Biochemist: The target is a colicin D immunity protein domain-containing protein from Eubacteriales, and the binder is a 63-residue minibinder.

Target sequence, possibly one domain of the protein: MDELKQLFKELFILLEQNGDSSYSSQMKILERVLKIIDGDGDDLEKFSQVACEYKKLFLPKSGLSEFYVWKDELAERKKINDTLETIKKRLWEIFG

Starting binder: SRVQRLYILLRDRVREEGLSYEQAKVAAEEIYKEEIKENGNLSESEKEDIKKILQKIVEMLFQ

Co-folded model of the target and the binder:
């Protein structure tokens, strides 16, 4: 669960800092995921619940599947989106 | 973690082989036997936990 907490926490921070109000539903899902991970349930139940929430986050043509951060400065834009893609790739390897 | 590793193993096998629900239950039993063989000193409680994990994973994949 420590890796999953790190991934979803970083995703939450990235979305909080760079997303707009259209991602408010995804922000709520991420809050729920972090509460599940920090809760008192057993690991199998936590993993099952988080997998369910992951599917809601990355629906085709909605949610975070098409999320991209625009910055005028190329170096900043690349740094943020490379971090985002690293998180998305690892989550897909686990749940995809 | 064991749950995550077993999930990935069974999921990949189901998808690569195009397994049905019934075939996935058989694959889960095969993975169970492999896990027990590779970890020769598991208690009966630990073996039962692994079995329950794999049974749950099948249900997750075919939900």
């Amino acid at each position: 669960m420590d890796e999953l907490k790190q991934l979803f926490k970083e995703l939450f921070i990235l979305l909080e800092q760079n997303g707009d109000s259209s991602y408010s539903s995804q922000m709520k899902i991420l809050e729920r995921v972090l509460k599940i991970i920090d809760g008192d349930g057993d690991d199998l139940e936590k993993f099952s619940q988080v997998a369910c929430e992951y599917k809601k986050l990355f629906l085709p043509k909605s949610g975070l599947s098409e999320f991209y951060v625009w910055k005028d400065e190329l170096a900043e834009r690349k740094k943020i989106n490379d971090t985002l893609e690293t998180i998305k790739k690892r989550l897909w390897e686990i749940f995809g | 973690s064991r749950v995550q590793r077993l999930y990935i193993l069974l999921r990949d096998r189901v998808r690569e082989e195009g397994l049905s629900y019934e075939q996935a239950k058989v694959a889960a039993e095969e993975i169970y036997k492999e896990e027990i063989k590779e970890n020769g000193n598991l208690s009966e409680s630990e073996k039962e936990d692994i079995k329950k994990i794999l049974q749950k994973i099948v249900e997750m994949l075919f939900q």

Where is the site?

Structural biologist: It is mostly helical, spanning the target's Glu3 and Leu4, a stretch from Asp42 to Lys55, and the chain's end from Arg90 to Gly96. Binder helices 1 and 3 face it. Every structure and outcome here is computed, not measured in a laboratory. Each candidate is built on and compared with the best design so far, the reference.

Biochemist: Binder Gln4, in helix 1, hydrogen-bonds to target Glu3 and rests against Phe47 and Ile94. What does Gln4His do?

Structural biologist: Predicted binding is much weaker, so Gln4 stays. No reliable bound arrangement emerges. The shorter, stiffer histidine may be unable to reproduce glutamine's hydrogen bond and fit.

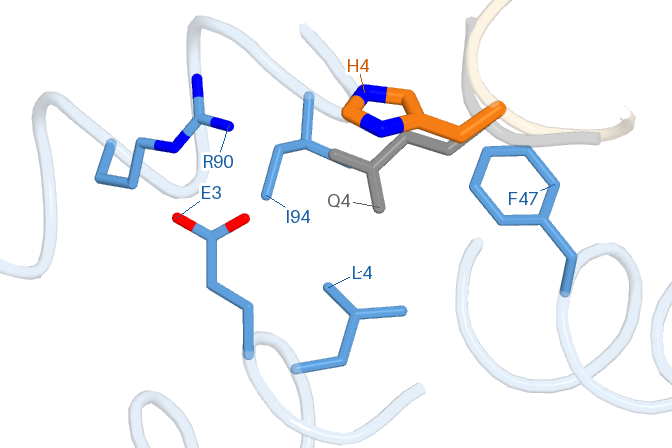
Gln4His, with the old side chain gray, the new one orange, and target residues including Glu3, Phe47 and Ile94 blue. In every panel, a dashed line is a polar contact in that particular model; only those that persist from model to model count as bonds in the text.

Biochemist: Next door, Val3 touches target Asp43, Leu44 and Phe47. What about Val3Ile?

Structural biologist: This mutation is expected to enhance affinity, and the candidate becomes the reference. Isoleucine meets the same residues, and its extra carbon probably fills this largely hydrophobic patch better.

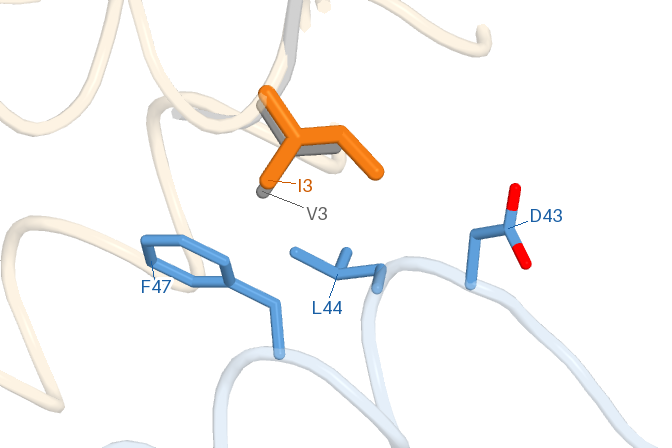
Val3Ile beside target Asp43, Leu44 and Phe47.

Biochemist: A turn along helix 1, Tyr7 lies against target Phe47. How does Tyr7Gln fare?

Structural biologist: It is predicted to bind far more weakly, and Tyr7 remains. The binder's placement becomes uncertain, plausibly because a flexible amide cannot replace an aromatic ring against Phe47.

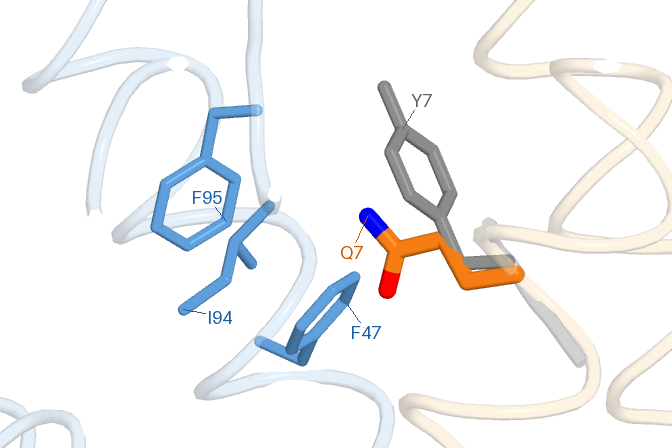
Tyr7Gln overlaid on the reference pose, with target Phe47, Ile94 and Phe95.

Biochemist: Arg11, also in helix 1, hydrogen-bonds to the target backbone at Glu93 and Ile94. And Arg11Phe?

Structural biologist: That is expected to reduce affinity sharply and is dropped. No dependable complex is predicted. Phenylalanine's side chain cannot donate hydrogen bonds, which the backbone at this helix end likely needs.

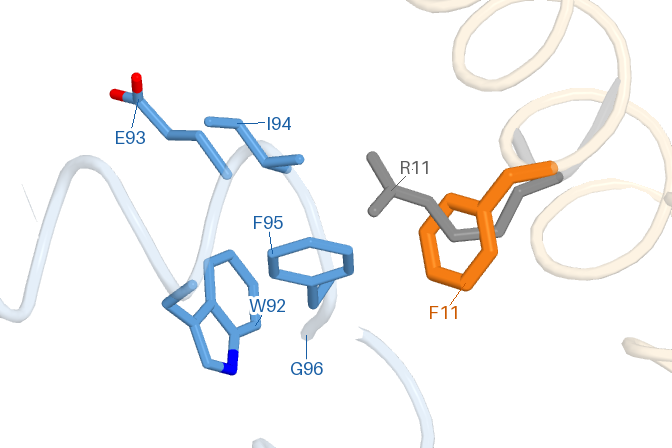
Arg11Phe overlaid on the reference pose, with target Trp92 through Gly96.

Biochemist: In helix 3, binder Ile53 contacts target Leu44. What happens with Ile53Lys?

Structural biologist: Predicted binding is far weaker, so Ile53 is kept. The binder has no convincing position on the target. A charge beside hydrophobic Leu44 may be costly to shield from water.

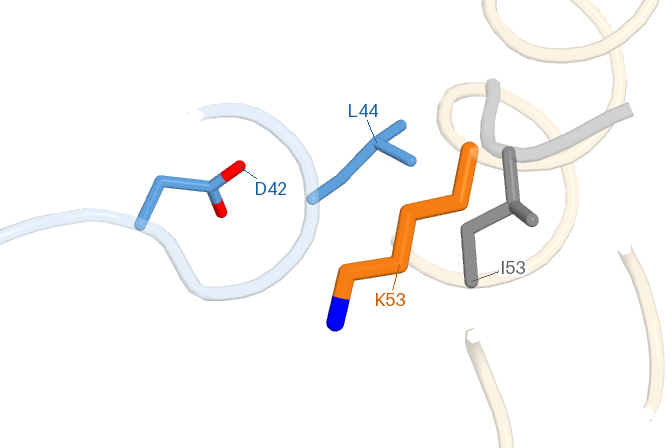
Ile53Lys near target Asp42 and Leu44.

Biochemist: Back at binder Arg11, with its bonds to the backbone of target Glu93 and Ile94, what does Arg11Lys give?

Structural biologist: The candidate is predicted to bind more tightly and becomes the reference. Lys11 keeps the Glu93 hydrogen bond, loses the one to Ile94, and settles against target Phe95 and Gly96. Binder Tyr7 also gains contact with Phe95. A slimmer positive side chain may fit this helix end better.

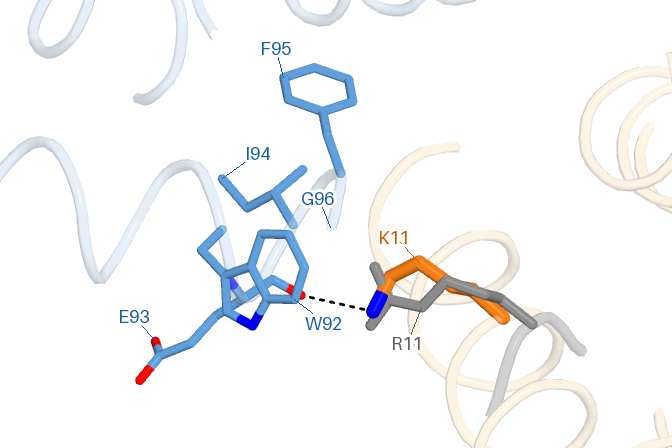
Arg11Lys with target Trp92 through Gly96.

Biochemist: What about Ile53Ser, where the binder's isoleucine meets target Leu44?

Structural biologist: Weaker binding is predicted, and the reference stands. Serine still touches Leu44, but being small and polar, it probably covers the leucine less well.

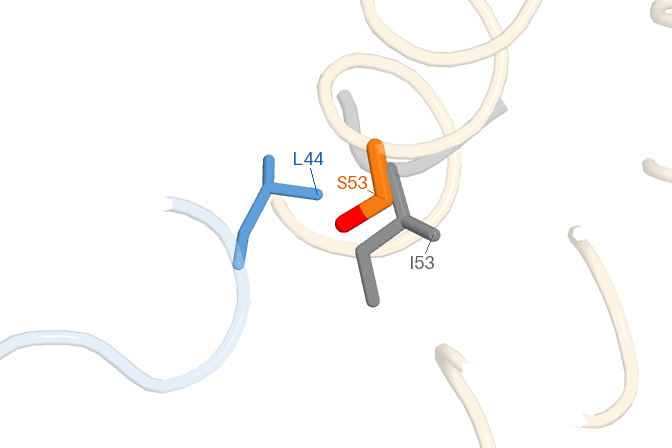
Ile53Ser beside target Leu44.

Biochemist: Binder Arg15, in helix 1, hydrogen-bonds to the backbone of target Gly96. How does Arg15Lys compare?

Structural biologist: Predicted binding is essentially unchanged, so Arg15 stays. Lysine keeps the hydrogen bond and also leans on Gly96. Either positive donor seems to suit the end of the target chain.

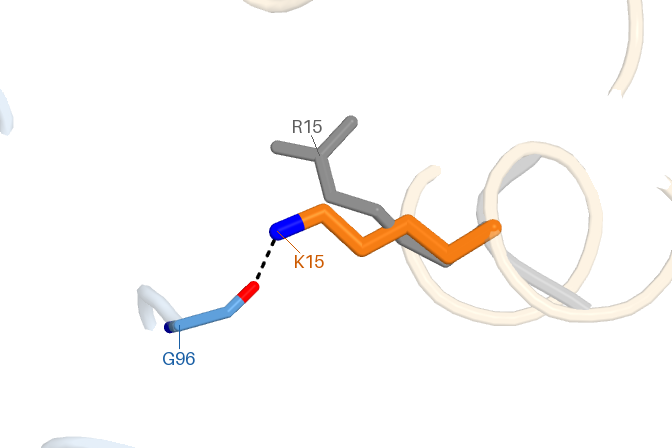
Arg15Lys beside target Gly96.

Biochemist: Gln4Arg replaces the glutamine that bonds to target Glu3 and touches Phe47 and Ile94. What follows?

Structural biologist: It is expected to reduce affinity greatly and is set aside. Arginine touches the same residues and forms a salt bridge with Glu3, but approaches positive target Arg90, while binder Lys11 loses its Gly96 contact. Repulsion and extra length may outweigh the bridge.

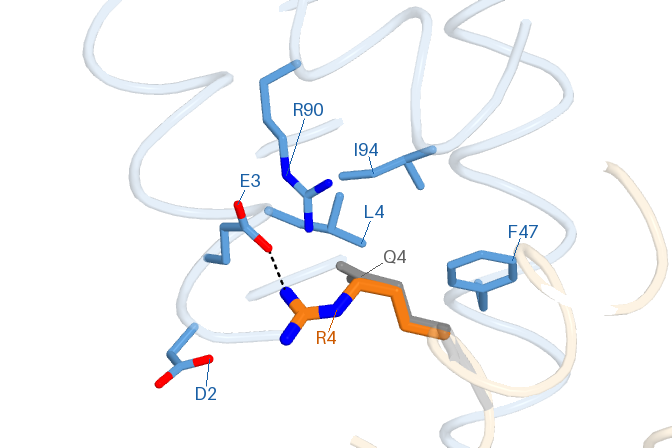
Gln4Arg among target Glu3, Phe47, Arg90 and Ile94.

Biochemist: Consider Ser1Ala with Lys11Arg. Ser1, at the binder's tip, grazes target Met1; Lys11 bonds to the Glu93 backbone and touches Phe95 and Gly96.

Structural biologist: The pair is predicted to bind more weakly, and neither is kept. Ala1 still only grazes Met1. Arg11 resumes its bonds to Glu93 and Ile94, and binder Tyr7 loses target Phe95. The earlier single mutation at position 11 suggests that returning to arginine contributes; alanine's own effect is unknown.

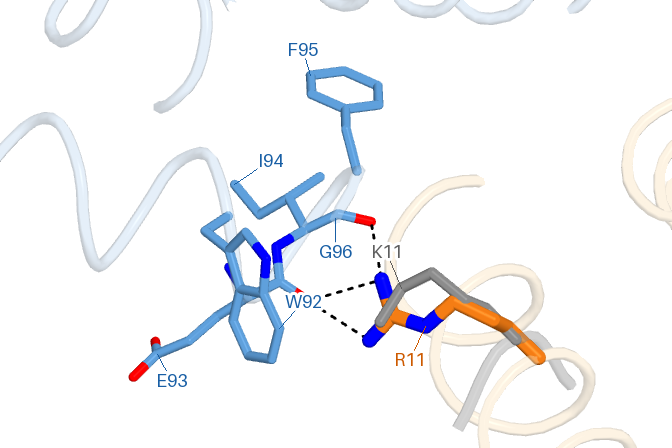
Lys11Arg with target Trp92 through Gly96.

Biochemist: And Ser1Thr with Ile3Met? Ser1 skims target Met1, while Ile3 sits against Asp43, Leu44 and Phe47.

Structural biologist: Predicted binding is much weaker, so both are discarded. The new residues keep those partners, but binder Lys11 loses target Gly96. Flexible methionine might seat helix 1 less well, though the two mutations cannot be separated.

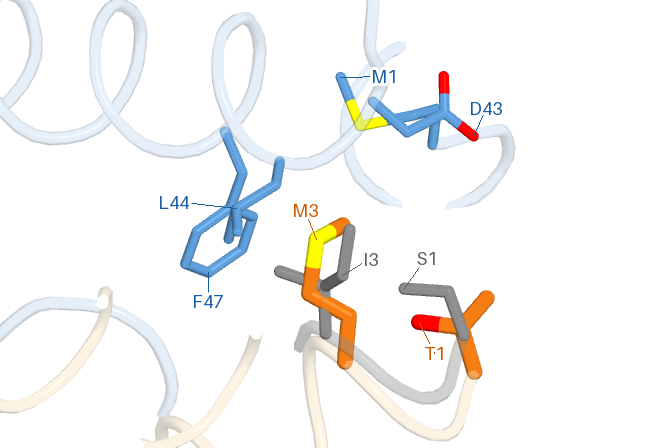
Ile3Met and Ser1Thr with target Met1, Asp43, Leu44 and Phe47.

Biochemist: What does Ile3Thr alone do at that patch of target Asp43, Leu44 and Phe47?

Structural biologist: It is expected to reduce affinity, and Ile3 remains. Threonine reaches Leu44 and Phe47 but no longer Asp43. It branches like isoleucine, yet is probably too small and polar here.

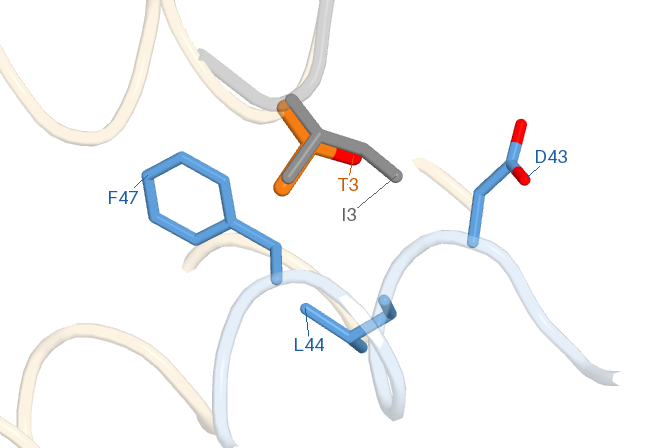
Ile3Thr beside target Asp43, Leu44 and Phe47.

Biochemist: Binder Ile8, in helix 1, rests on target Ile94. What about Ile8Tyr?

Structural biologist: This candidate is predicted to bind much more weakly and goes no further. Tyrosine loses Ile94 and only brushes Glu93, while binder Lys11 loses target Phe95 and Gly96. The ring may be too bulky, disturbing its neighbor's fit as well.

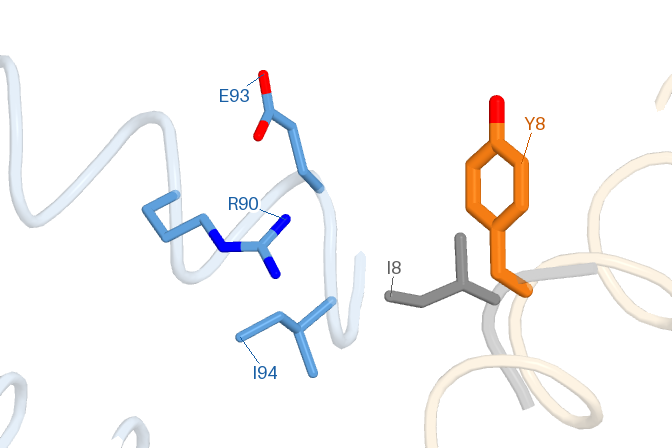
Ile8Tyr near target Arg90, Glu93 and Ile94.

Biochemist: Lys11 bonds to the backbone of target Glu93 and contacts Phe95 and Gly96. How does Lys11Met fare?

Structural biologist: Far weaker binding is predicted, so lysine stays. Methionine retains only the Phe95 contact. Since it is similar in length, the result suggests, as with phenylalanine, that this position needs a positive hydrogen-bond donor.

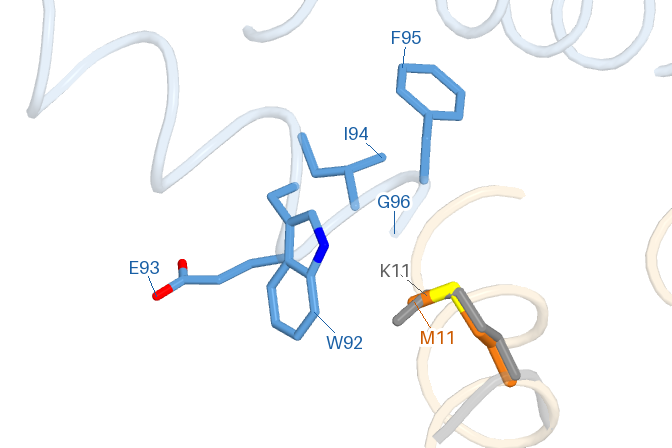
Lys11Met with target Trp92 through Gly96.

Biochemist: In helix 3, binder Lys56 lies along target Leu44. What does Lys56Glu do?

Structural biologist: The charge reversal is expected to reduce affinity and is not adopted. Glutamate still touches Leu44, but its negative charge probably suits the surroundings poorly, with target Glu45 nearby.

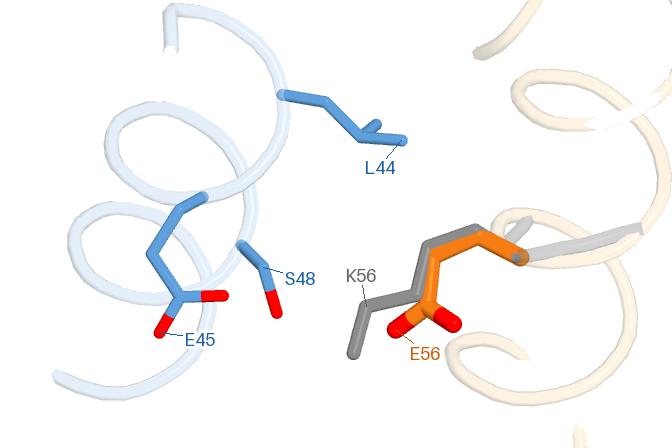
Lys56Glu near target Leu44, Glu45 and Ser48.

Biochemist: And Gln4Phe, where glutamine bonds to target Glu3 and meets Phe47 and Ile94?

Structural biologist: Predicted binding is much weaker, leaving Gln4 in place. The binder cannot be placed reliably. Together with histidine and arginine, this suggests that the spot needs glutamine's combination of size, neutrality and hydrogen bonding.

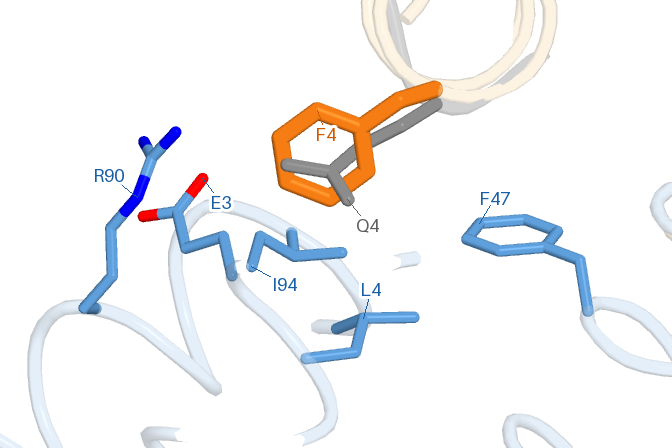
Gln4Phe among target Glu3, Phe47, Arg90 and Ile94.

Biochemist: Lys52Arg and Ile57Ala come together in helix 3. Lys52 hardly reaches target Leu44, and Ile57 has no consistent target contact. What is the result?

Structural biologist: The candidate is predicted to bind more tightly, and both mutations enter the reference. Arg52 forms a salt bridge with target Asp42 and lies against Leu44, while Ala57 still has no regular partner on the target. The new contacts offer a plausible reason, but neither mutation appears alone, so neither can take the credit.

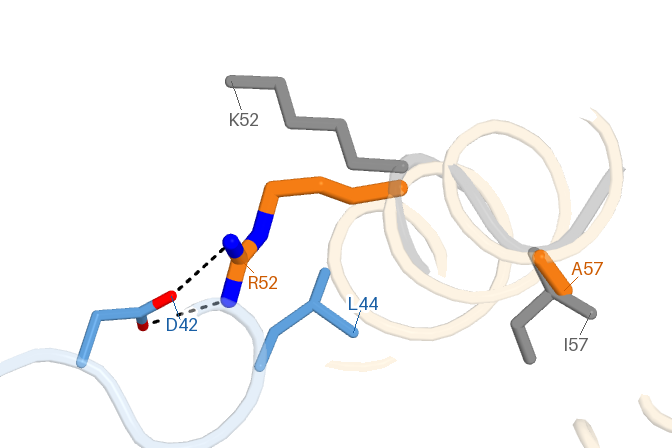
Lys52Arg and Ile57Ala with target Asp42 and Leu44.

Biochemist: Binder Tyr7 now touches target Phe47 and Phe95. What about Tyr7Phe?

Structural biologist: Expected affinity is about the same, and Tyr7 is retained. Phenylalanine keeps both contacts. Given the glutamine result, the ring seems to matter and the hydroxyl seems dispensable.

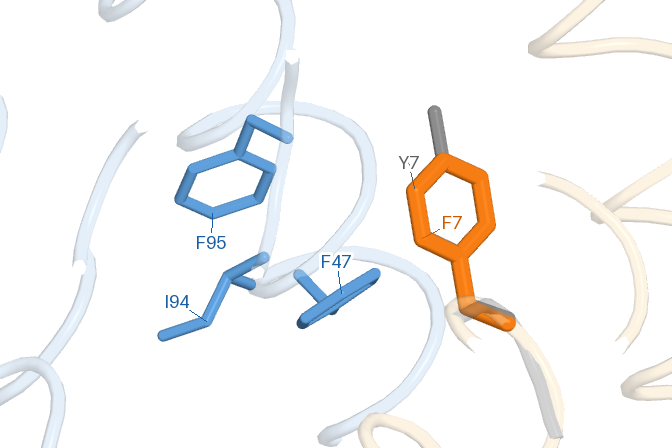
Tyr7Phe beside target Phe47, Ile94 and Phe95.

Biochemist: Arg52 pairs with target Asp42, and both it and binder Ile53 touch Leu44. How does Arg52Tyr with Ile53Val compare?

Structural biologist: Predicted binding is weaker, so the reference holds. Both new residues touch Leu44, but the Asp42 salt bridge disappears, as does one the reference makes between binder Lys56 and target Glu45. Lost charge pairing and valine's smaller surface could each contribute.

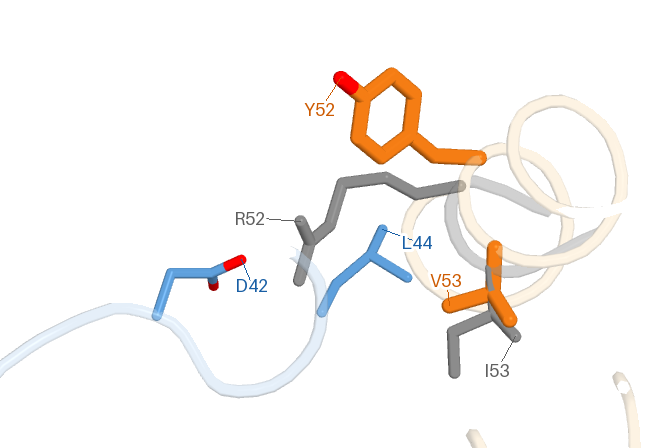
Arg52Tyr and Ile53Val with target Asp42 and Leu44.

Biochemist: Which design is best overall?

Structural biologist: The one carrying Val3Ile, Arg11Lys, Lys52Arg and Ile57Ala. It is predicted to bind far more tightly than the starting binder, and its interface is modelled with confidence.

Final binder: SRIQRLYILLKDRVREEGLSYEQAKVAAEEIYKEEIKENGNLSESEKEDIKRILQKAVEMLFQ

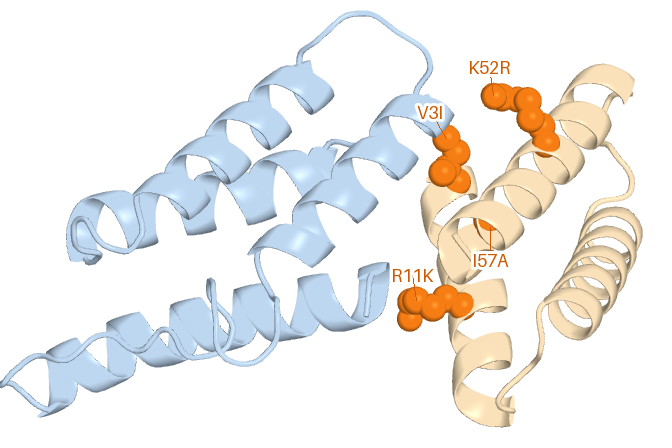
The final complex, with the target pale blue, the binder pale orange, and side chains that differ from the start as orange spheres.

Biochemist: So what does this target want from a binder?

Structural biologist: The predictions favor a closely fitted hydrophobic center over target Leu44, Phe47, Ile94 and Phe95. On the binder, that means isoleucine at positions 3, 8 and 53, and tyrosine or phenylalanine at 7. Binder Met60 also touches target Phe47 and Ser48, though no candidate varies it.

Around that center, they favor glutamine at binder position 4 for target Glu3, lysine over arginine at 11 for the Glu93 backbone, and either of those two at 15 for Gly96. On helix 3, they favor positive residues facing target Asp42 and Glu45: Arg52, seen only alongside Ala57, and Lys56.

They argue against histidine, arginine or phenylalanine at binder position 4, threonine at 3, losing the ring at 7, a bulky ring at 8, nonpolar residues at 11, polar or charged ones at 53, and a negative charge at 56.